The target was an ESAT-6-like protein from Streptosporangiales.

Target sequence: MAQVSEKDLNEAIQWIGESAERIRGIQRTLDTANTDLNVSWQGDSRRAFIRVHQIWHERIDKILQTLIDLSESIRQANTNYRAFNEQAVQEISRIEQLLNAGMPSSMR

Starting minibinder sequence: MSAAALAALISSAGDDDDDDDDKDAKIARAAREISRNMDLLADLVDNLFDGVLRKGMSPDEIEERLDEPDKYLDRIEDKVEEIKEAVRR

Computed backbone of the complex, before any changes:
Amino acid sequence: MAQVSEKDLNEAIQWIGESAERIRGIQRTLDTANTDLNVSWQGDSRRAFIRVHQIWHERIDKILQTLIDLSESIRQANTNYRAFNEQAVQEISRIEQLLNAGMPSSMR
Amino acid sequence: MSAAALAALISSAGDDDDDDDDKDAKIARAAREISRNMDLLADLVDNLFDGVLRKGMSPDEIEERLDEPDKYLDRIEDKVEEIKEAVRR
């Protein structure tokens, strides 16, 4: 029983990291769709879609930042589990790398 | 974030009420669903953050709720594919 909560903490952090990877993948798919649409689609609807696509980028960036904040809150509430804390730092860094790679204004 | 951009896309497509040239309407509906599911995902993540910060939500509760992000992400991916198909015709 004493090890069950640390194992659950490790699984939660890993799930958060895997979710962040998947969210970043959706962002890449949306970027590809937007590029493909630019070849064949013109007019006011295209311009409106471009703005919506930018909003999606901003939403994804916020979700990733909140996942970082969530992971950090879990880590800070459980500082007595040293191995978990080392794992959580690694997963938080992974999410930060995803966020930096996806930033709309400077990273692409 | 600006609901005005989504409303503009919907308005530009919403006057087309039938026919098979209505790719703008298909794209607008798919974009609406993408935006809706992103909002649901953001709310879920915010609620998890509050649950941990304020109520000490257990790791089991967090992990159970992480199945919900997969559902929203699946729906977003499906709608993105619908947009790609609607434009490619």
């Amino acid at each position: 029983m004493a090890q069950v909560s640390e194992k659950d903490l490790n699984e939660a952090i890993q799930w958060i990291g895997e979710s962040a990877e998947r969210i970043r993948g959706i962002q890449r798919t949306l970027d590809t769709a937007n590029t493909d649409l630019n070849v064949s689609w013109q007019g006011d609807s295209r311009r409106a879609f471009i703005r919506v696509h930018q909003i999606w980028h901003e939403r994804i960036d916020k979700i990733l930042q909140t996942l970082i904040d969530l992971s950090e809150s879990i880590r800070q509430a459980n500082t007595n589990y040293r191995a978990f804390n080392e794992q959580a730092v690694q997963e938080i860094s992974r999410i930060e790398q995803l966020l930096n790679a996806g930033m709309p204004s400077s990273m692409r | 974030m600006s609901a005005a951009a989504l409303a503009a896309l919907i308005s530009s497509a919403g006057d087309d009420d039938d026919d098979d040239d209505d790719k703008d309407a298909k794209i607008a509906r798919a974009a609406r669903e993408i935006s809706r599911n992103m909002d649901l995902l953001a709310d879920l993540v915010d609620n998890l953050f509050d649950g941990v910060l304020r109520k000490g939500m257990s790791p089991d509760e967090i992990e159970e709720r992480l199945d919900e992000p997969d559902k929203y992400l699946d729906r977003i991916e499906d709608k993105v594919e619908e947009i790609k198909e609607a434009v490619r015709r």

All structures and outcomes here were computed rather than measured, and real binding may differ.

The first design combined the binder replacements S35N in helix 2 and I76L in helix 3, and was predicted to bind worse. S35 had hydrogen-bonded to target W56, and I76 had rested against target I26. The variant could not be placed reliably, so the starting sequence remained the template, the best design so far.

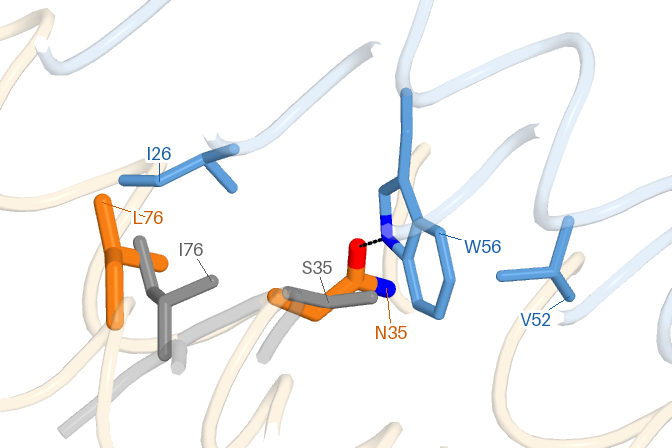
S35N and I76L near target I26, V52 and W56, with old side chains gray, new ones orange and target residues blue. The close-ups each come from a single predicted structure, whose polar contacts are dashed; the description keeps to bonds found in a majority of the models.

The predicted outcome of I27F in helix 2 with D70W in helix 3 was a loss. I27 had touched target W41 and F49, while D70 had formed a salt bridge with target R22. The new arrangement was uncertain, but tryptophan could not have preserved that charge pair. Neither replacement was kept.

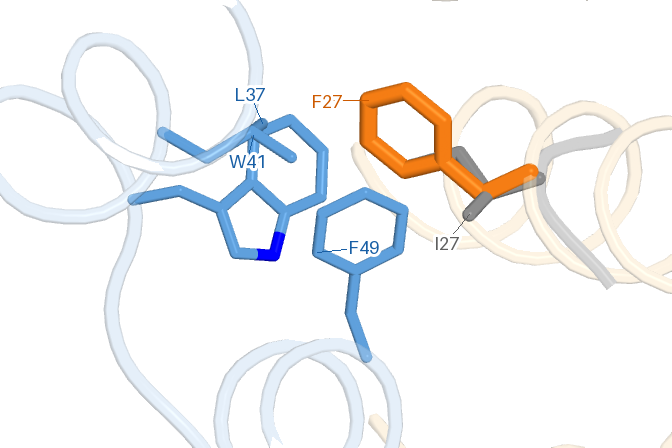
I27F near target L37, W41 and F49.

I34Y in helix 2 with I83L in helix 3 was unfavorable for modelled binding and was dropped. I34 had leaned on target W56, whereas I83 had only grazed target L37, F49 and W56. Tyrosine may have been too bulky, though no dependable complex emerged to show it.

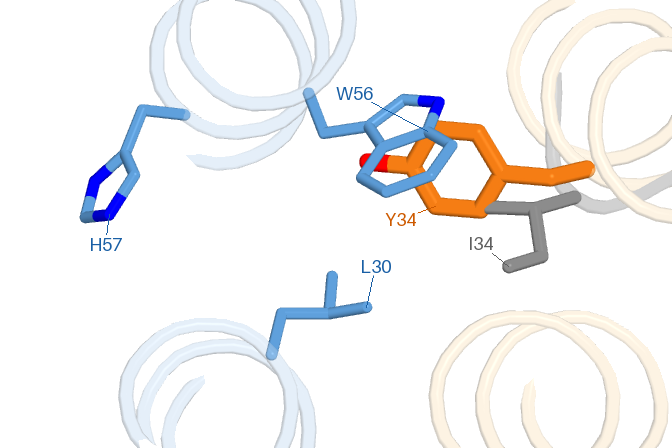
I34Y, overlaid on the template's pose, near target L30, W56 and H57.

With F49D in helix 2 and L73I in helix 3, predicted binding was far better, and this design became the template. Binder F49 had lain against target D69, L70 and S73. Aspartate kept these neighbors and hydrogen-bonded to the serine, despite the like charge of target D69. I73 retained the leucine's contacts with target R22 and I23 and added target S19. Either a better polar match or a closer fit could have accounted for the gain.

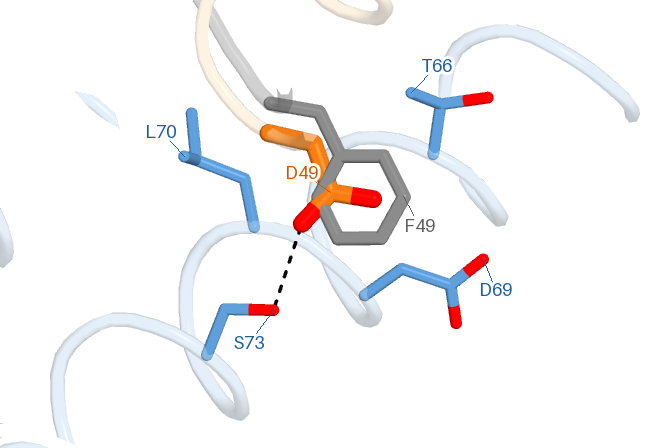
F49D near target T66, D69, L70 and S73.

When I73L and E77G were made in helix 3, binding was expected to be poorer, and the template stood. Leucine gave up target S19, while glycine lost the salt bridge to target R22 and most of the contact with target I26. Glycine may also have loosened the helix.

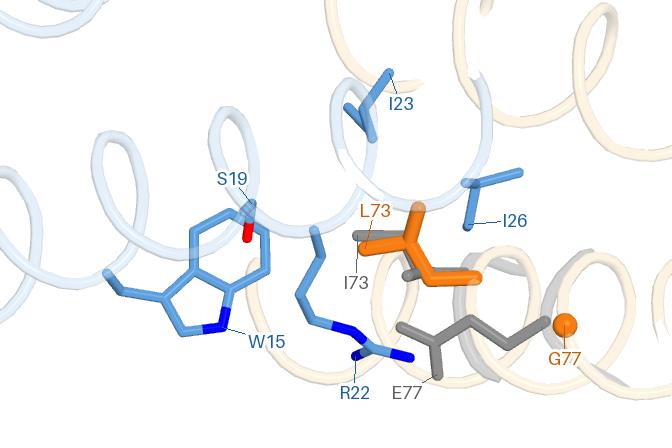
I73L and E77G near target W15, S19, R22, I23 and I26.

A5L in helix 1 made little difference to predicted complex formation and was not retained. Alanine had skimmed target A48, R51, V52 and I55. Leucine settled against target R51, apparently adding little of value.

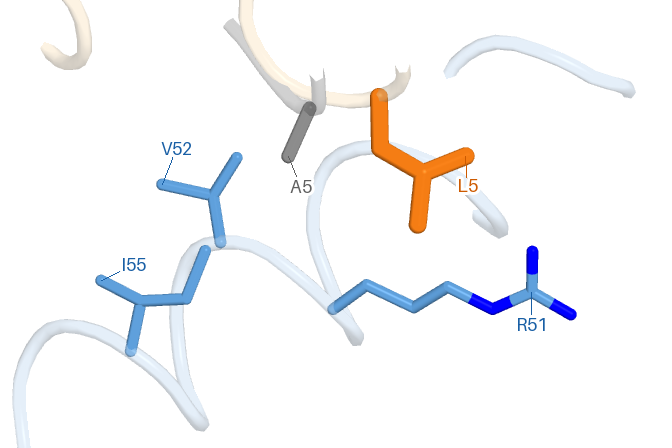
A5L near target R51, V52 and I55.

The design with A31L in helix 2 and V87Y in helix 3 was predicted to bind far worse and was discarded. Position 31 extended its reach from target W56 to include W41 and F49. Position 87 exchanged target D36 and L37 for S40 and W41. Both enlarged side chains thus met target W41, possibly crowding it.

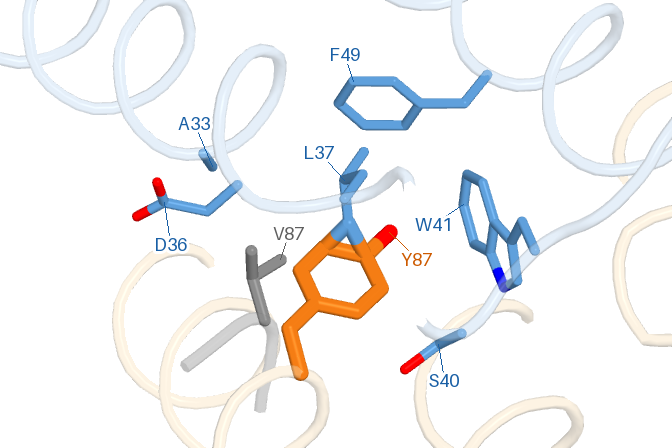
V87Y near target A33, D36, L37, S40, W41 and F49.

The computed outcome of D46L in helix 2 with I76L in helix 3 was an improvement, and both entered the template. D46 had scarcely reached target T66, whereas leucine packed against it, plausibly suiting the threonine's methyl group. Position 76 stayed on target I26, and binder L66 gained target I16. I76L had now appeared in both a loss and a gain, suggesting that its partner mattered.

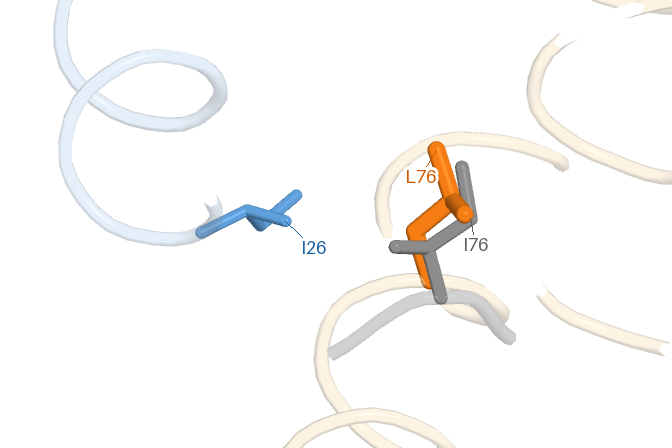
I76L beside target I26.

L46D in helix 2 with I73M in helix 3 was strongly unfavorable for predicted binding, so the template held. Aspartate traded packing on target T66 for a hydrogen bond, and methionine kept target S19, R22 and I23. Distant contacts with target S5, S45 and A48 disappeared. The result fitted a preference for leucine at 46, although methionine's flexibility could also have been costly.

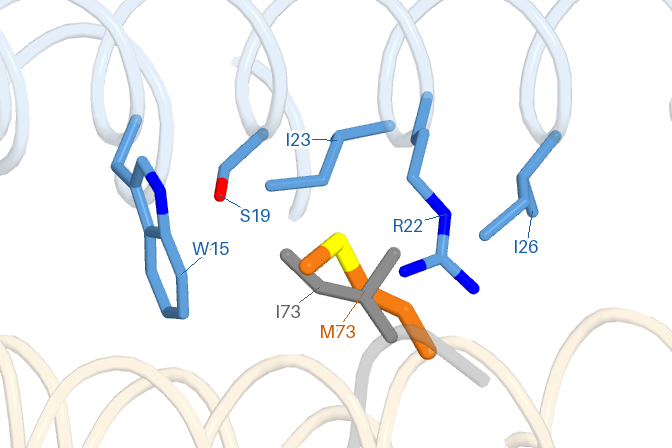
I73M near target W15, S19, R22, I23 and I26.

With A31M and A42L in helix 2, the modelled engagement was better, and both were carried forward. The alanines had touched only target W56 and I63, respectively. M31 added target F49 and V52, and L42 added target K62 and T66. The longer nonpolar side chains probably filled spare room along the target helix, though their contributions could not be separated.

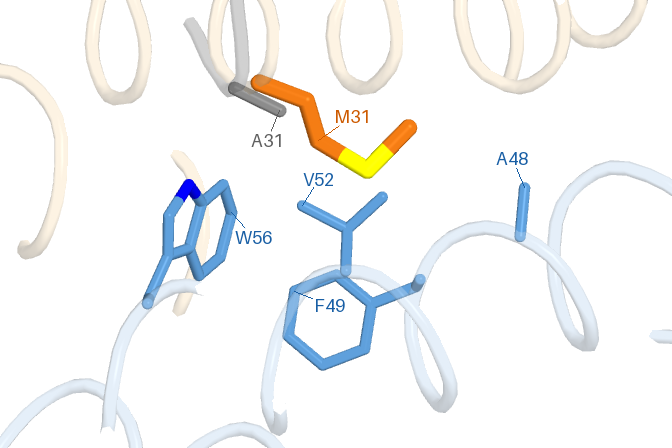
A31M near target A48, F49, V52 and W56.

When V80A was made in helix 3, binding was expected to be comparable, and the template kept valine. Alanine held on to target T29 and L30 but lost target I26. Binder I34 gained target L30, perhaps compensating.

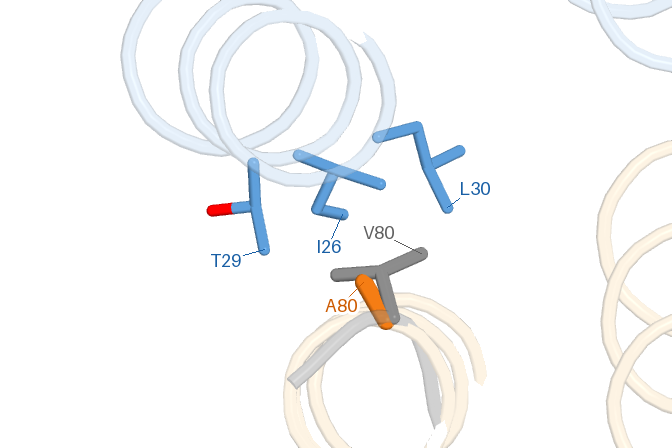
V80A near target I26, T29 and L30.

L41E in helix 2 with P59E in helix 3 brought a large loss in predicted complex formation, and both were dropped. L41 had sat against target I23 and I63, and P59 against target S5 and L9. No trustworthy placement was found for the variant. Burying a charge between isoleucines was one likely penalty, and adding an acid near target D8 was another.

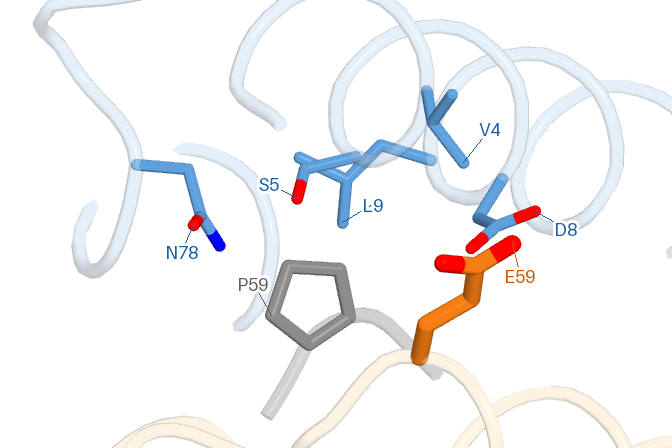
P59E, overlaid on the template's pose, near target V4, S5, D8, L9 and N78.

The design with L9I in helix 1 and L76S in helix 3 was computed to bind far worse and was set aside. Binder position 9 shifted from target R51 to A48 and V52. The small, polar serine nearly lost touch with target I26, and binder V80 lost that contact too. Uncovering this hydrophobic residue may have contributed.

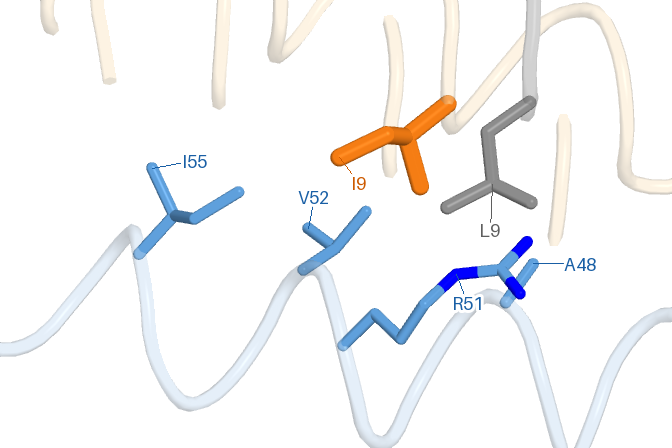
L9I near target A48, R51, V52 and I55.

The predicted outcome of D49N in helix 2 with I62F in helix 3 was a large loss, leaving the template unchanged. Asparagine preserved the packing and the hydrogen bond to target S73 while removing the like charge beside target D69. F62 kept target I74 and added target A12. These local contacts did not explain the loss, although some others vanished, including binder D24's hydrogen bond to target S45.

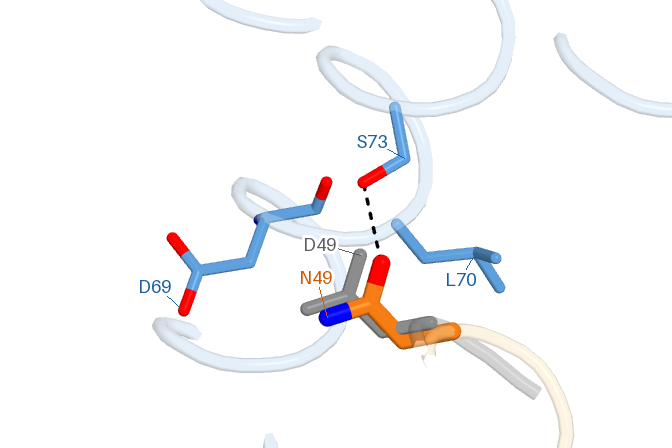
D49N near target D69, L70 and S73.

L66K in helix 3 was favorable for modelled binding and joined the template. Leucine had contacted target A12, W15 and I16, whereas lysine lay along target E11, A12 and W15. Its hydrocarbon stem could still pack, while its positive charge may have eased an acidic region, although no salt bridge appeared. Binder D70 also gained a hydrogen bond to target W15, and binder D49 moved clear of target D69.

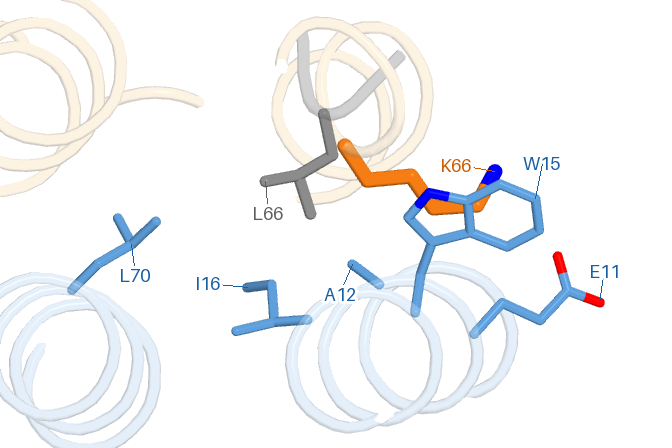
L66K near target E11, A12, W15, I16 and L70.

When I62F was made alone in helix 3, binding was expected to be poorer, so isoleucine stayed. The ring left target I74 for A12, W15 and L70, and binder D49 again approached the like charge of target D69. Both designs containing F62 had fared worse, suggesting that the ring was too large for this site.

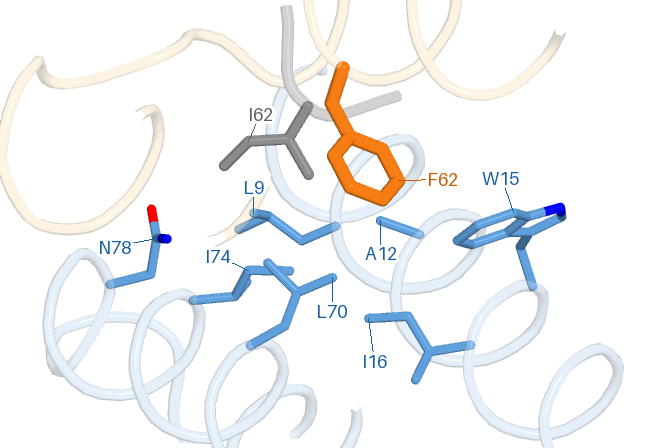
I62F near target L9, A12, W15, I16, L70, I74 and N78.

The best design carried A31M, A42L, D46L, F49D, L66K, L73I and I76L. It had a confidently modelled interface and was predicted to bind far better than the start.

Final sequence: MSAAALAALISSAGDDDDDDDDKDAKIARAMREISRNMDLLLDLVLNLDDGVLRKGMSPDEIEERKDEPDKYIDRLEDKVEEIKEAVRR

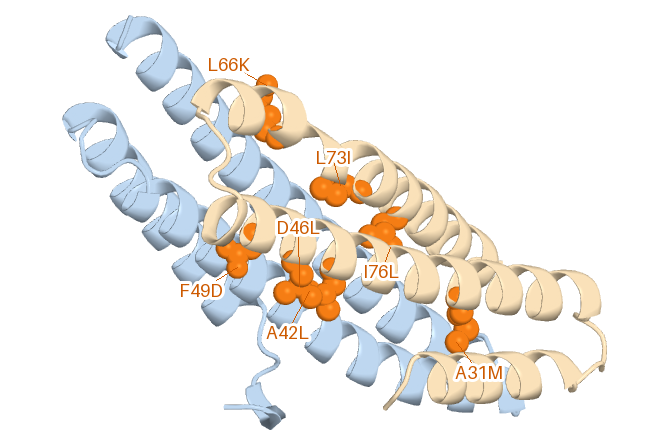
The final complex, with the target pale blue, the binder pale orange and side chains that differ from the start as orange spheres.

Overall, the predictions favored a long nonpolar face on binder helices 2 and 3. M31, I34 and M38 surrounded target W56, while L41, L42, V45 and L46 covered the stretch around target I63 and T66. On helix 3, aliphatic side chains suited position 62 against target I74, position 73 against target I23 and position 76 against target I26. Size mattered less at binder positions 5 and 80.

Around that face, the favored design placed acids at 70, 74 and 77 beside target R22, an acid at 39 beside target R59, and hydrogen-bonding groups at 35 and 49 for target W56 and S73. Lysine at 66, near target E11, was the only improvement traced to a single replacement. The predictions argued against phenylalanine at 62. Less certainly, because the changes came in pairs, they disfavored aromatic rings at binder positions 27, 34, 70 and 87, acids at 41, 46 and 59, and very small residues at 76 and 77.